Biochemist: The target is a DUF5689 domain-containing protein from Nonlabens, possibly just one domain of it: MKNKLLKNTVYSLLALFLFSVASCDGDDDLPSGPSIVVNSFCYGPDAASSFFSVEAYNNRVVESGVNIYNTKAIIVDNGITEVNGELTGVGILVSVDLFGNRNQNFQSGNYIIGDTELVGDVVVSYFIDYDSSLMNNTGIIIESGNVMVTPYSSGYAIEIDGIDANGDRFHGIYLGEVSELN

The starting design is a 67-residue minibinder: SMPTFDENLAMLQEYLGEEGGALVMIRIMRAFHSENPGAMADPDYDERLTAFAAERAEEIREALDAQ

How does it sit?

Structural biologist: All structures and binding effects here are computed, with nothing measured. The binder's second helix lies across the target's strands, with I26 against target A157 and I173, M29 against target G109, M148 and T150, and R30 in a salt bridge with target E159. Helix 1 touches target P151, binder loop residue M40 meets target Q107, G109 and Y111, and D46 in helix 3 pairs with target R102.

Biochemist: Tell me what the binder substitutions D6S and R30K do to affinity.

Structural biologist: They leave predicted affinity about unchanged. In helix 1, serine gives up a marginal contact with target P151. In helix 2, lysine keeps the salt bridge to target E159 and leans on target M148, so either positive side chain seems to serve. Neither substitution is kept.

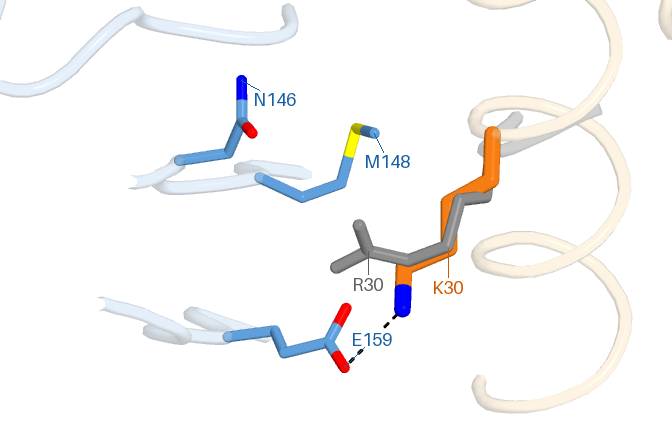
R30K beside target M148 and E159, with the old side chain gray, the new one orange and target residues blue. Dashes in these pictures mark polar contacts in a single prediction; some don't hold up in repeat predictions, and the text doesn't count them.

Biochemist: Does F5I with E18D do anything to binding at all?

Structural biologist: Not really, the pair is predicted to be neutral. Isoleucine in helix 1 retains target P151 but loses T150. The shorter aspartate in helix 2 loses the hydrogen bond to target S153 and only grazes Y152. Those lost contacts appear dispensable, and the starting design stays.

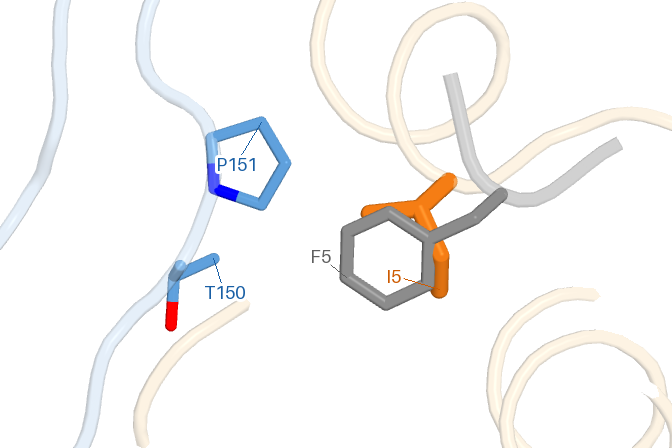
F5I beside target T150 and P151.

Biochemist: Categorise Y45A: affinity-enhancing, affinity-reducing or affinity-neutral.

Structural biologist: Affinity-neutral in the model, and not kept. This helix 3 tyrosine rests on target G109, whereas alanine makes no lasting contact. Binder I26 picks up target M148 and E159, which may compensate.

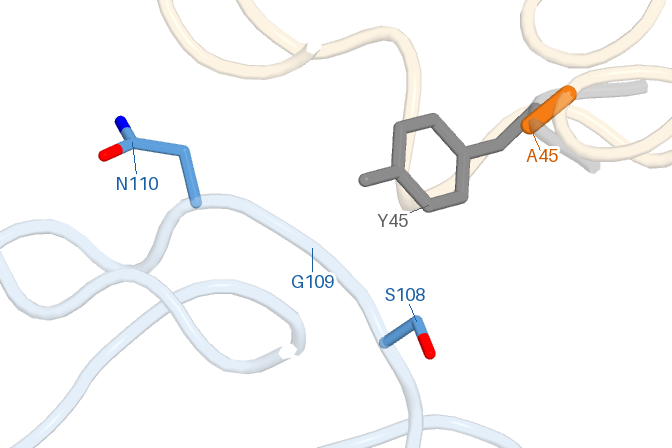
Y45A near target S108, G109 and N110.

Biochemist: Does the A41M candidate show enhanced affinity over the best design so far?

Structural biologist: No, predicted affinity is comparable, so alanine stays. Methionine reaches from the binder's loop onto target V119, which alanine only brushes, but binder Y45 loses target G109. The two effects may cancel.

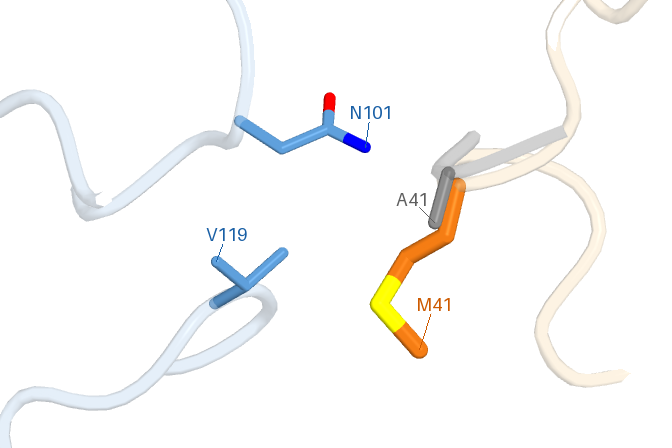
A41M near target N101 and V119, with the old binder laid onto the new pose.

Biochemist: If we swap in M29R, does the binder hold on any differently?

Structural biologist: Yes, it is predicted to lose some hold, and the substitution is dropped. Methionine lies against target G109, M148 and T150, while the arginine candidate has no reliable placement. A long, charged side chain probably suits that largely uncharged patch poorly.

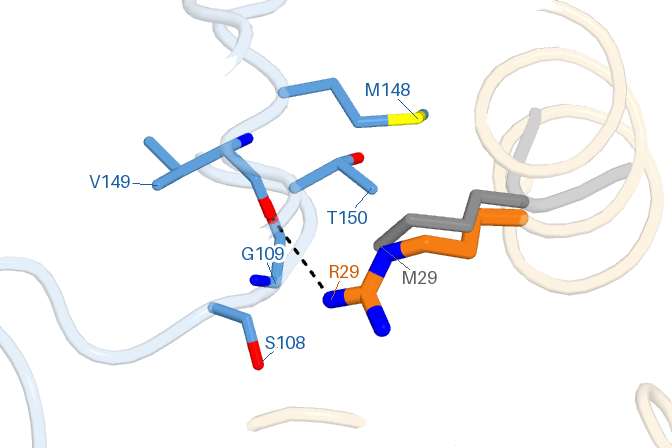
M29R near target G109, M148 and T150.

Biochemist: What do F5L and I26M together do to affinity?

Structural biologist: They raise predicted affinity greatly, giving the new best design so far. Leucine at binder position 5 keeps target P151 and loses T150. At position 26, isoleucine touches target A157 and I173, whereas methionine spans M148, T150, A157 and E159. Its longer, flexible chain plausibly fits the strand surface better. Hydrogen bonds also appear from binder H33 to the backbone of target N110, and from the binder's M40 backbone to target N101. Neither substitution is tested alone, so the credit belongs to the pair.

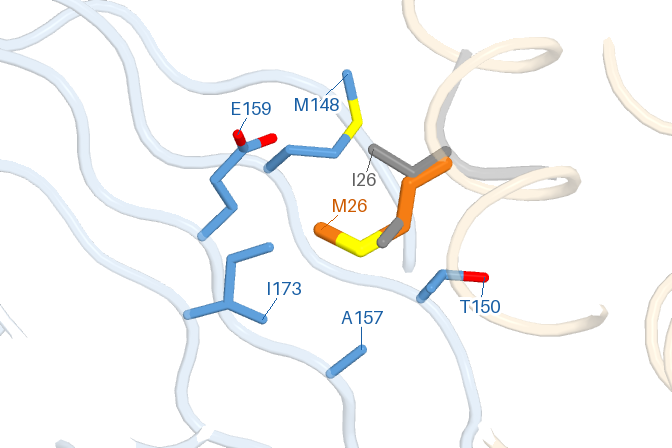
I26M with target M148, T150, A157, E159 and I173.

Biochemist: Does M40H with Q67W affect binding at all?

Structural biologist: Yes, it sharply weakens predicted binding, so both are discarded. Binder M40 nestles among target Q107, G109, Y111 and G120, while the binder's terminal Q67 hardly reaches target Y11. The candidate cannot be placed confidently. I suspect the rigid, more polar histidine fits poorly, though tryptophan could contribute.

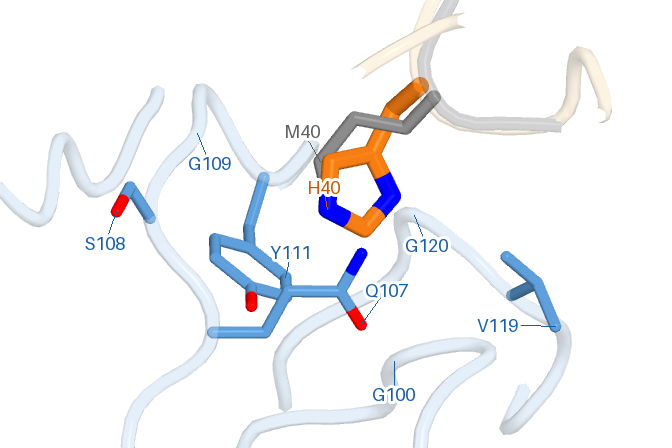
M40H among target Q107, G109, Y111 and G120.

Biochemist: How would you categorise M29V?

Structural biologist: Strongly affinity-enhancing by prediction, and it becomes the best design so far. Valine keeps methionine's contacts with target G109, M148 and T150, giving up S108. The binder shifts: its R30 gains target M148, its M40 trades target Q107 for V119, and its D42 backbone hydrogen-bonds to target N101. A compact hydrophobic side chain may let the surrounding interface settle better.

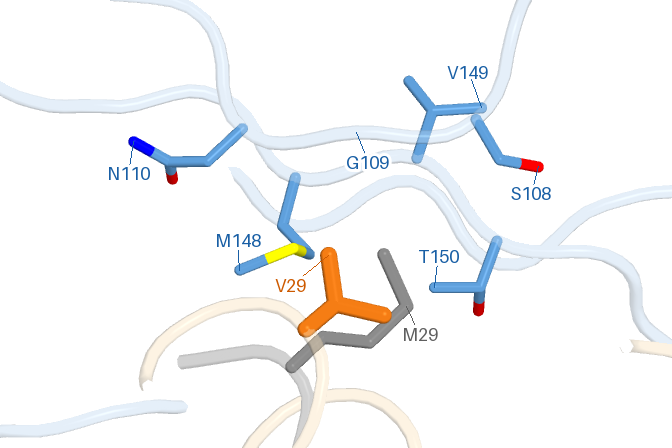
M29V beside target S108, G109, M148 and T150.

Biochemist: Does L5P with Q13K enhance affinity over that design?

Structural biologist: No, predicted affinity is much diminished, and neither is kept. In helix 1, binder L5 rests on target P151 and binder Q13 skims target Y152. No dependable pose emerges afterwards. Proline lacks a backbone amide hydrogen and may distort the helix, but its effect cannot be separated from lysine's.

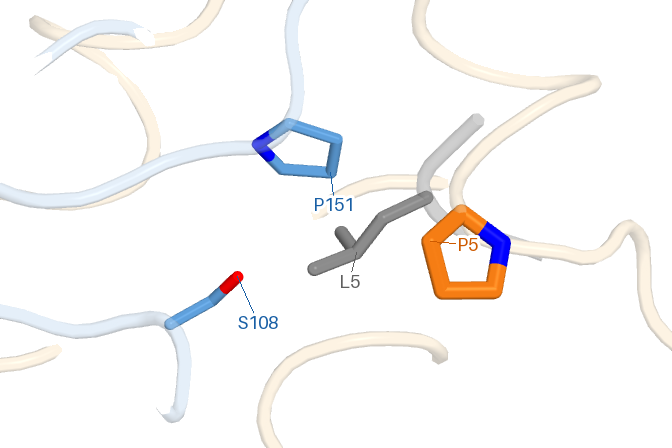
L5P near target S108 and P151, with the candidate laid onto the earlier design's pose.

Biochemist: With A41D swapped in, does the binder hold on differently?

Structural biologist: Not really; the modelled hold is as before, so alanine stays. It grazes target N101 and V119, and aspartate grazes only V119. Since methionine is also tolerated, this loop position seems peripheral.

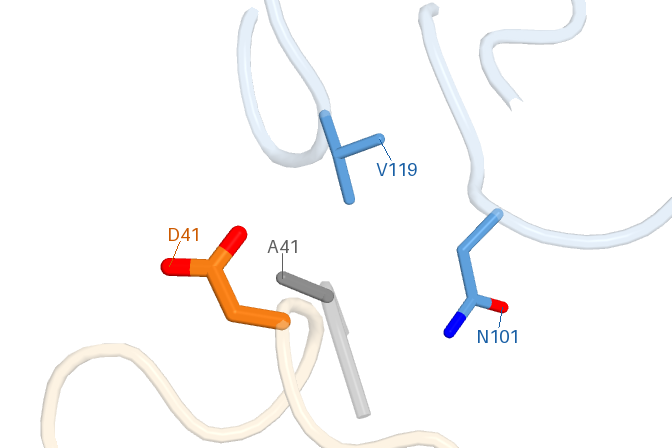
A41D near target N101 and V119.

Biochemist: Tell me what V29M with Y45A does to affinity.

Structural biologist: It lowers predicted affinity steeply, leaves no trustworthy pose and is set aside. Methionine undoes the favorable valine against target G109, M148 and T150. Also, binder Y45 now lies on target Q107 and hydrogen-bonds to the backbone of target S108, so alanine may cost more here than in the starting design.

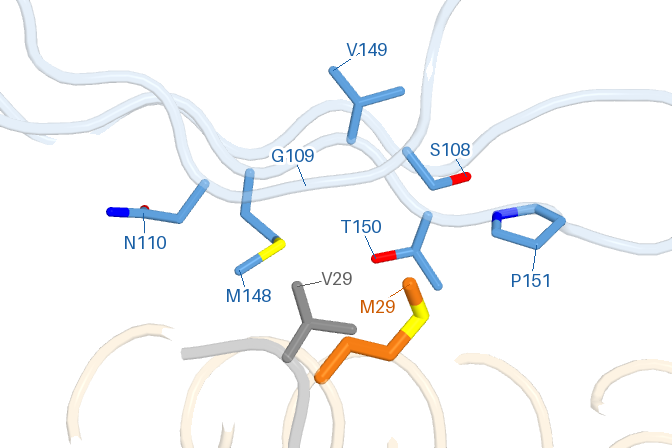
V29M near target G109, M148 and T150.

Biochemist: Does P43G do anything to binding?

Structural biologist: Not really, it is computed to be neutral, and proline stays. This loop proline scarcely meets target N101. Glycine makes a backbone hydrogen bond to target R102, but its added flexibility may offset any gain.

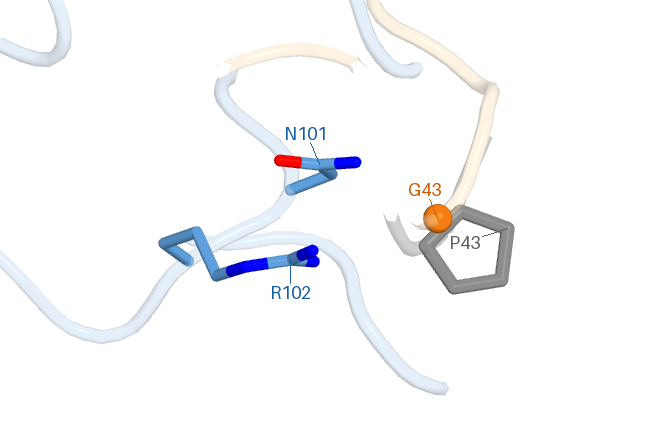
P43G beside target N101 and R102.

Biochemist: Is H33F with E58D affinity-enhancing, affinity-reducing or neutral?

Structural biologist: Affinity-reducing in the prediction, so neither is kept. Phenylalanine in helix 2 still covers target G109 and N110, but cannot make histidine's hydrogen bond to the N110 backbone. The binder shifts, and its M40 loses target N101 and V119. Position 58 in helix 3 makes no steady contact either way, which points toward position 33 without proving it.

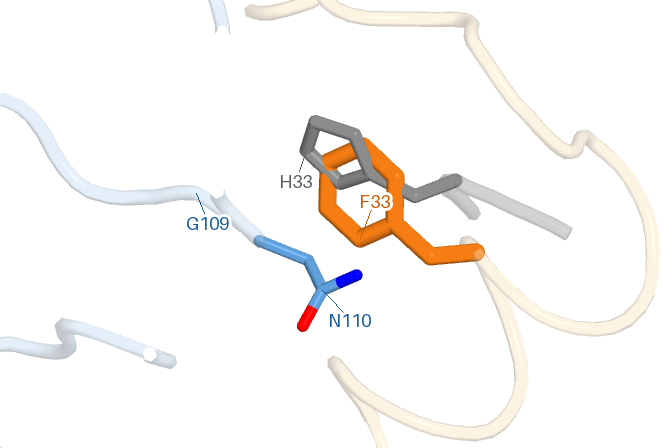
H33F against target G109 and N110.

Biochemist: Does H33Y show enhanced affinity over the best design so far?

Structural biologist: No, expected affinity is greatly diminished, and histidine stays. With tyrosine, the binder's position is uncertain. Its hydroxyl can hydrogen-bond, but sits much farther out than histidine's ring nitrogens, probably too far to fit against the backbone of target N110.

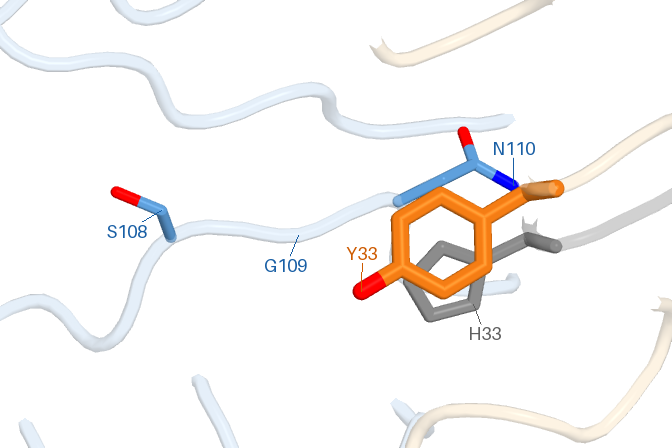
H33Y near target S108, G109 and N110.

Biochemist: If we swap in E18Y, does the hold change?

Structural biologist: Not really; it is predicted to be much the same, so glutamate stays. It both touches and hydrogen-bonds to target Y152, while tyrosine only touches it. As with aspartate, losing a hydrogen bond here seems to cost little.

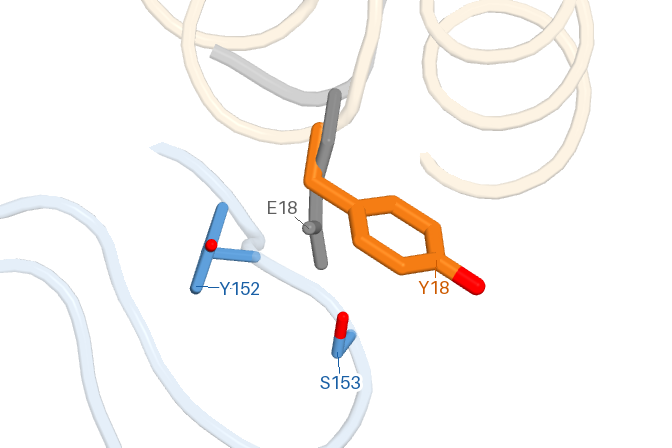
E18Y beside target Y152 and S153.

Biochemist: What does Y45N do to affinity?

Structural biologist: It lowers computed affinity severely and is dropped. The candidate has no convincing pose, and asparagine is probably too short to cover target Q107 and reach the backbone of target S108. Tyrosine lacks those contacts in the starting design, which may explain why alanine is tolerated there.

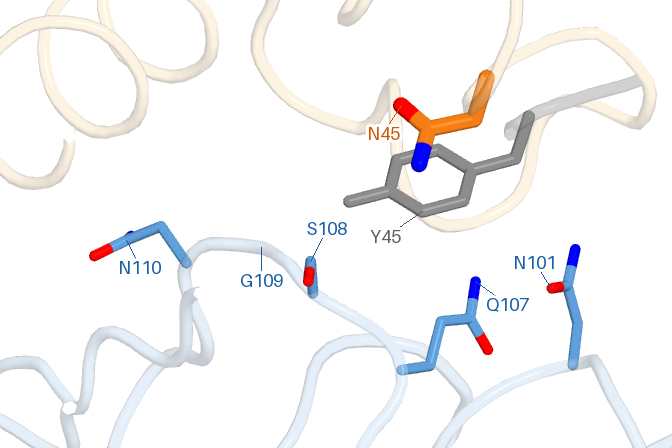
Y45N near target Q107, S108 and G109.

Biochemist: Does R27E do anything to binding at all?

Structural biologist: Yes, it strengthens predicted binding and is kept. Arginine in helix 2 just brushes target S12, whereas glutamate rests against L16 in a target helix. No new salt bridge appears, so the contacts do not really explain why reversing the charge helps.

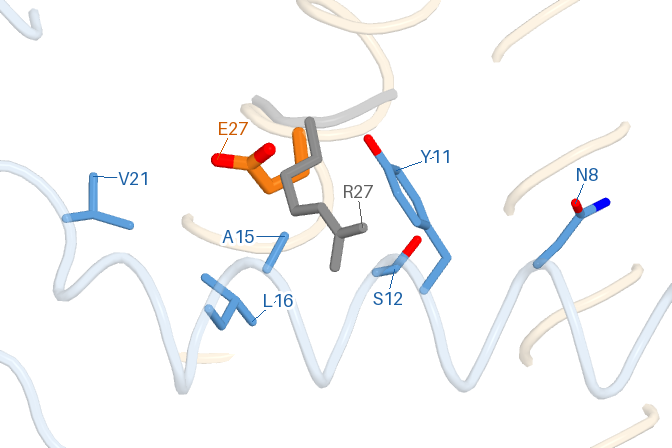
R27E near target S12 and L16.

Biochemist: Which design is best overall?

Structural biologist: The one carrying F5L, I26M, R27E and M29V, predicted to bind far better than the start: SMPTLDENLAMLQEYLGEEGGALVMMEIVRAFHSENPGAMADPDYDERLTAFAAERAEEIREALDAQ

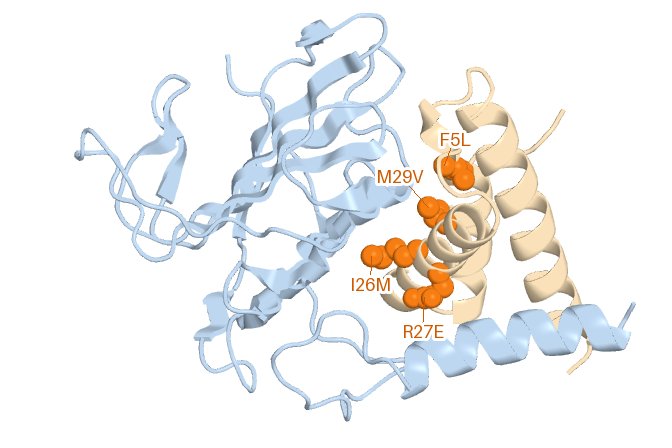
The final complex, with the target pale blue, the binder pale orange and the side chains that differ from the start as orange spheres.

Biochemist: So what does this target want from a binder?

Structural biologist: The predictions favor a helix with well-sized hydrophobic side chains over target M148 and T150: a compact valine at binder position 29 and a methionine at 26, although that methionine is only assessed alongside leucine at 5. A positive side chain at binder position 30 pairs with target E159, and glutamate is preferred to arginine at 27.

Around that core, they favor binder residues that hydrogen-bond to the target's backbone, namely H33 to target N110 and, in the final pose, Y45 to target S108. They also favor keeping binder M40 against target G109 and Y111. Binder positions 18, 41 and 43 tolerate the substitutions tried.

The predictions argue against arginine or a return to methionine at binder position 29, larger aromatic rings at 33, and shortening Y45 once it is engaged. Proline at 5 and histidine at 40 also look risky, though each is seen only with a second substitution.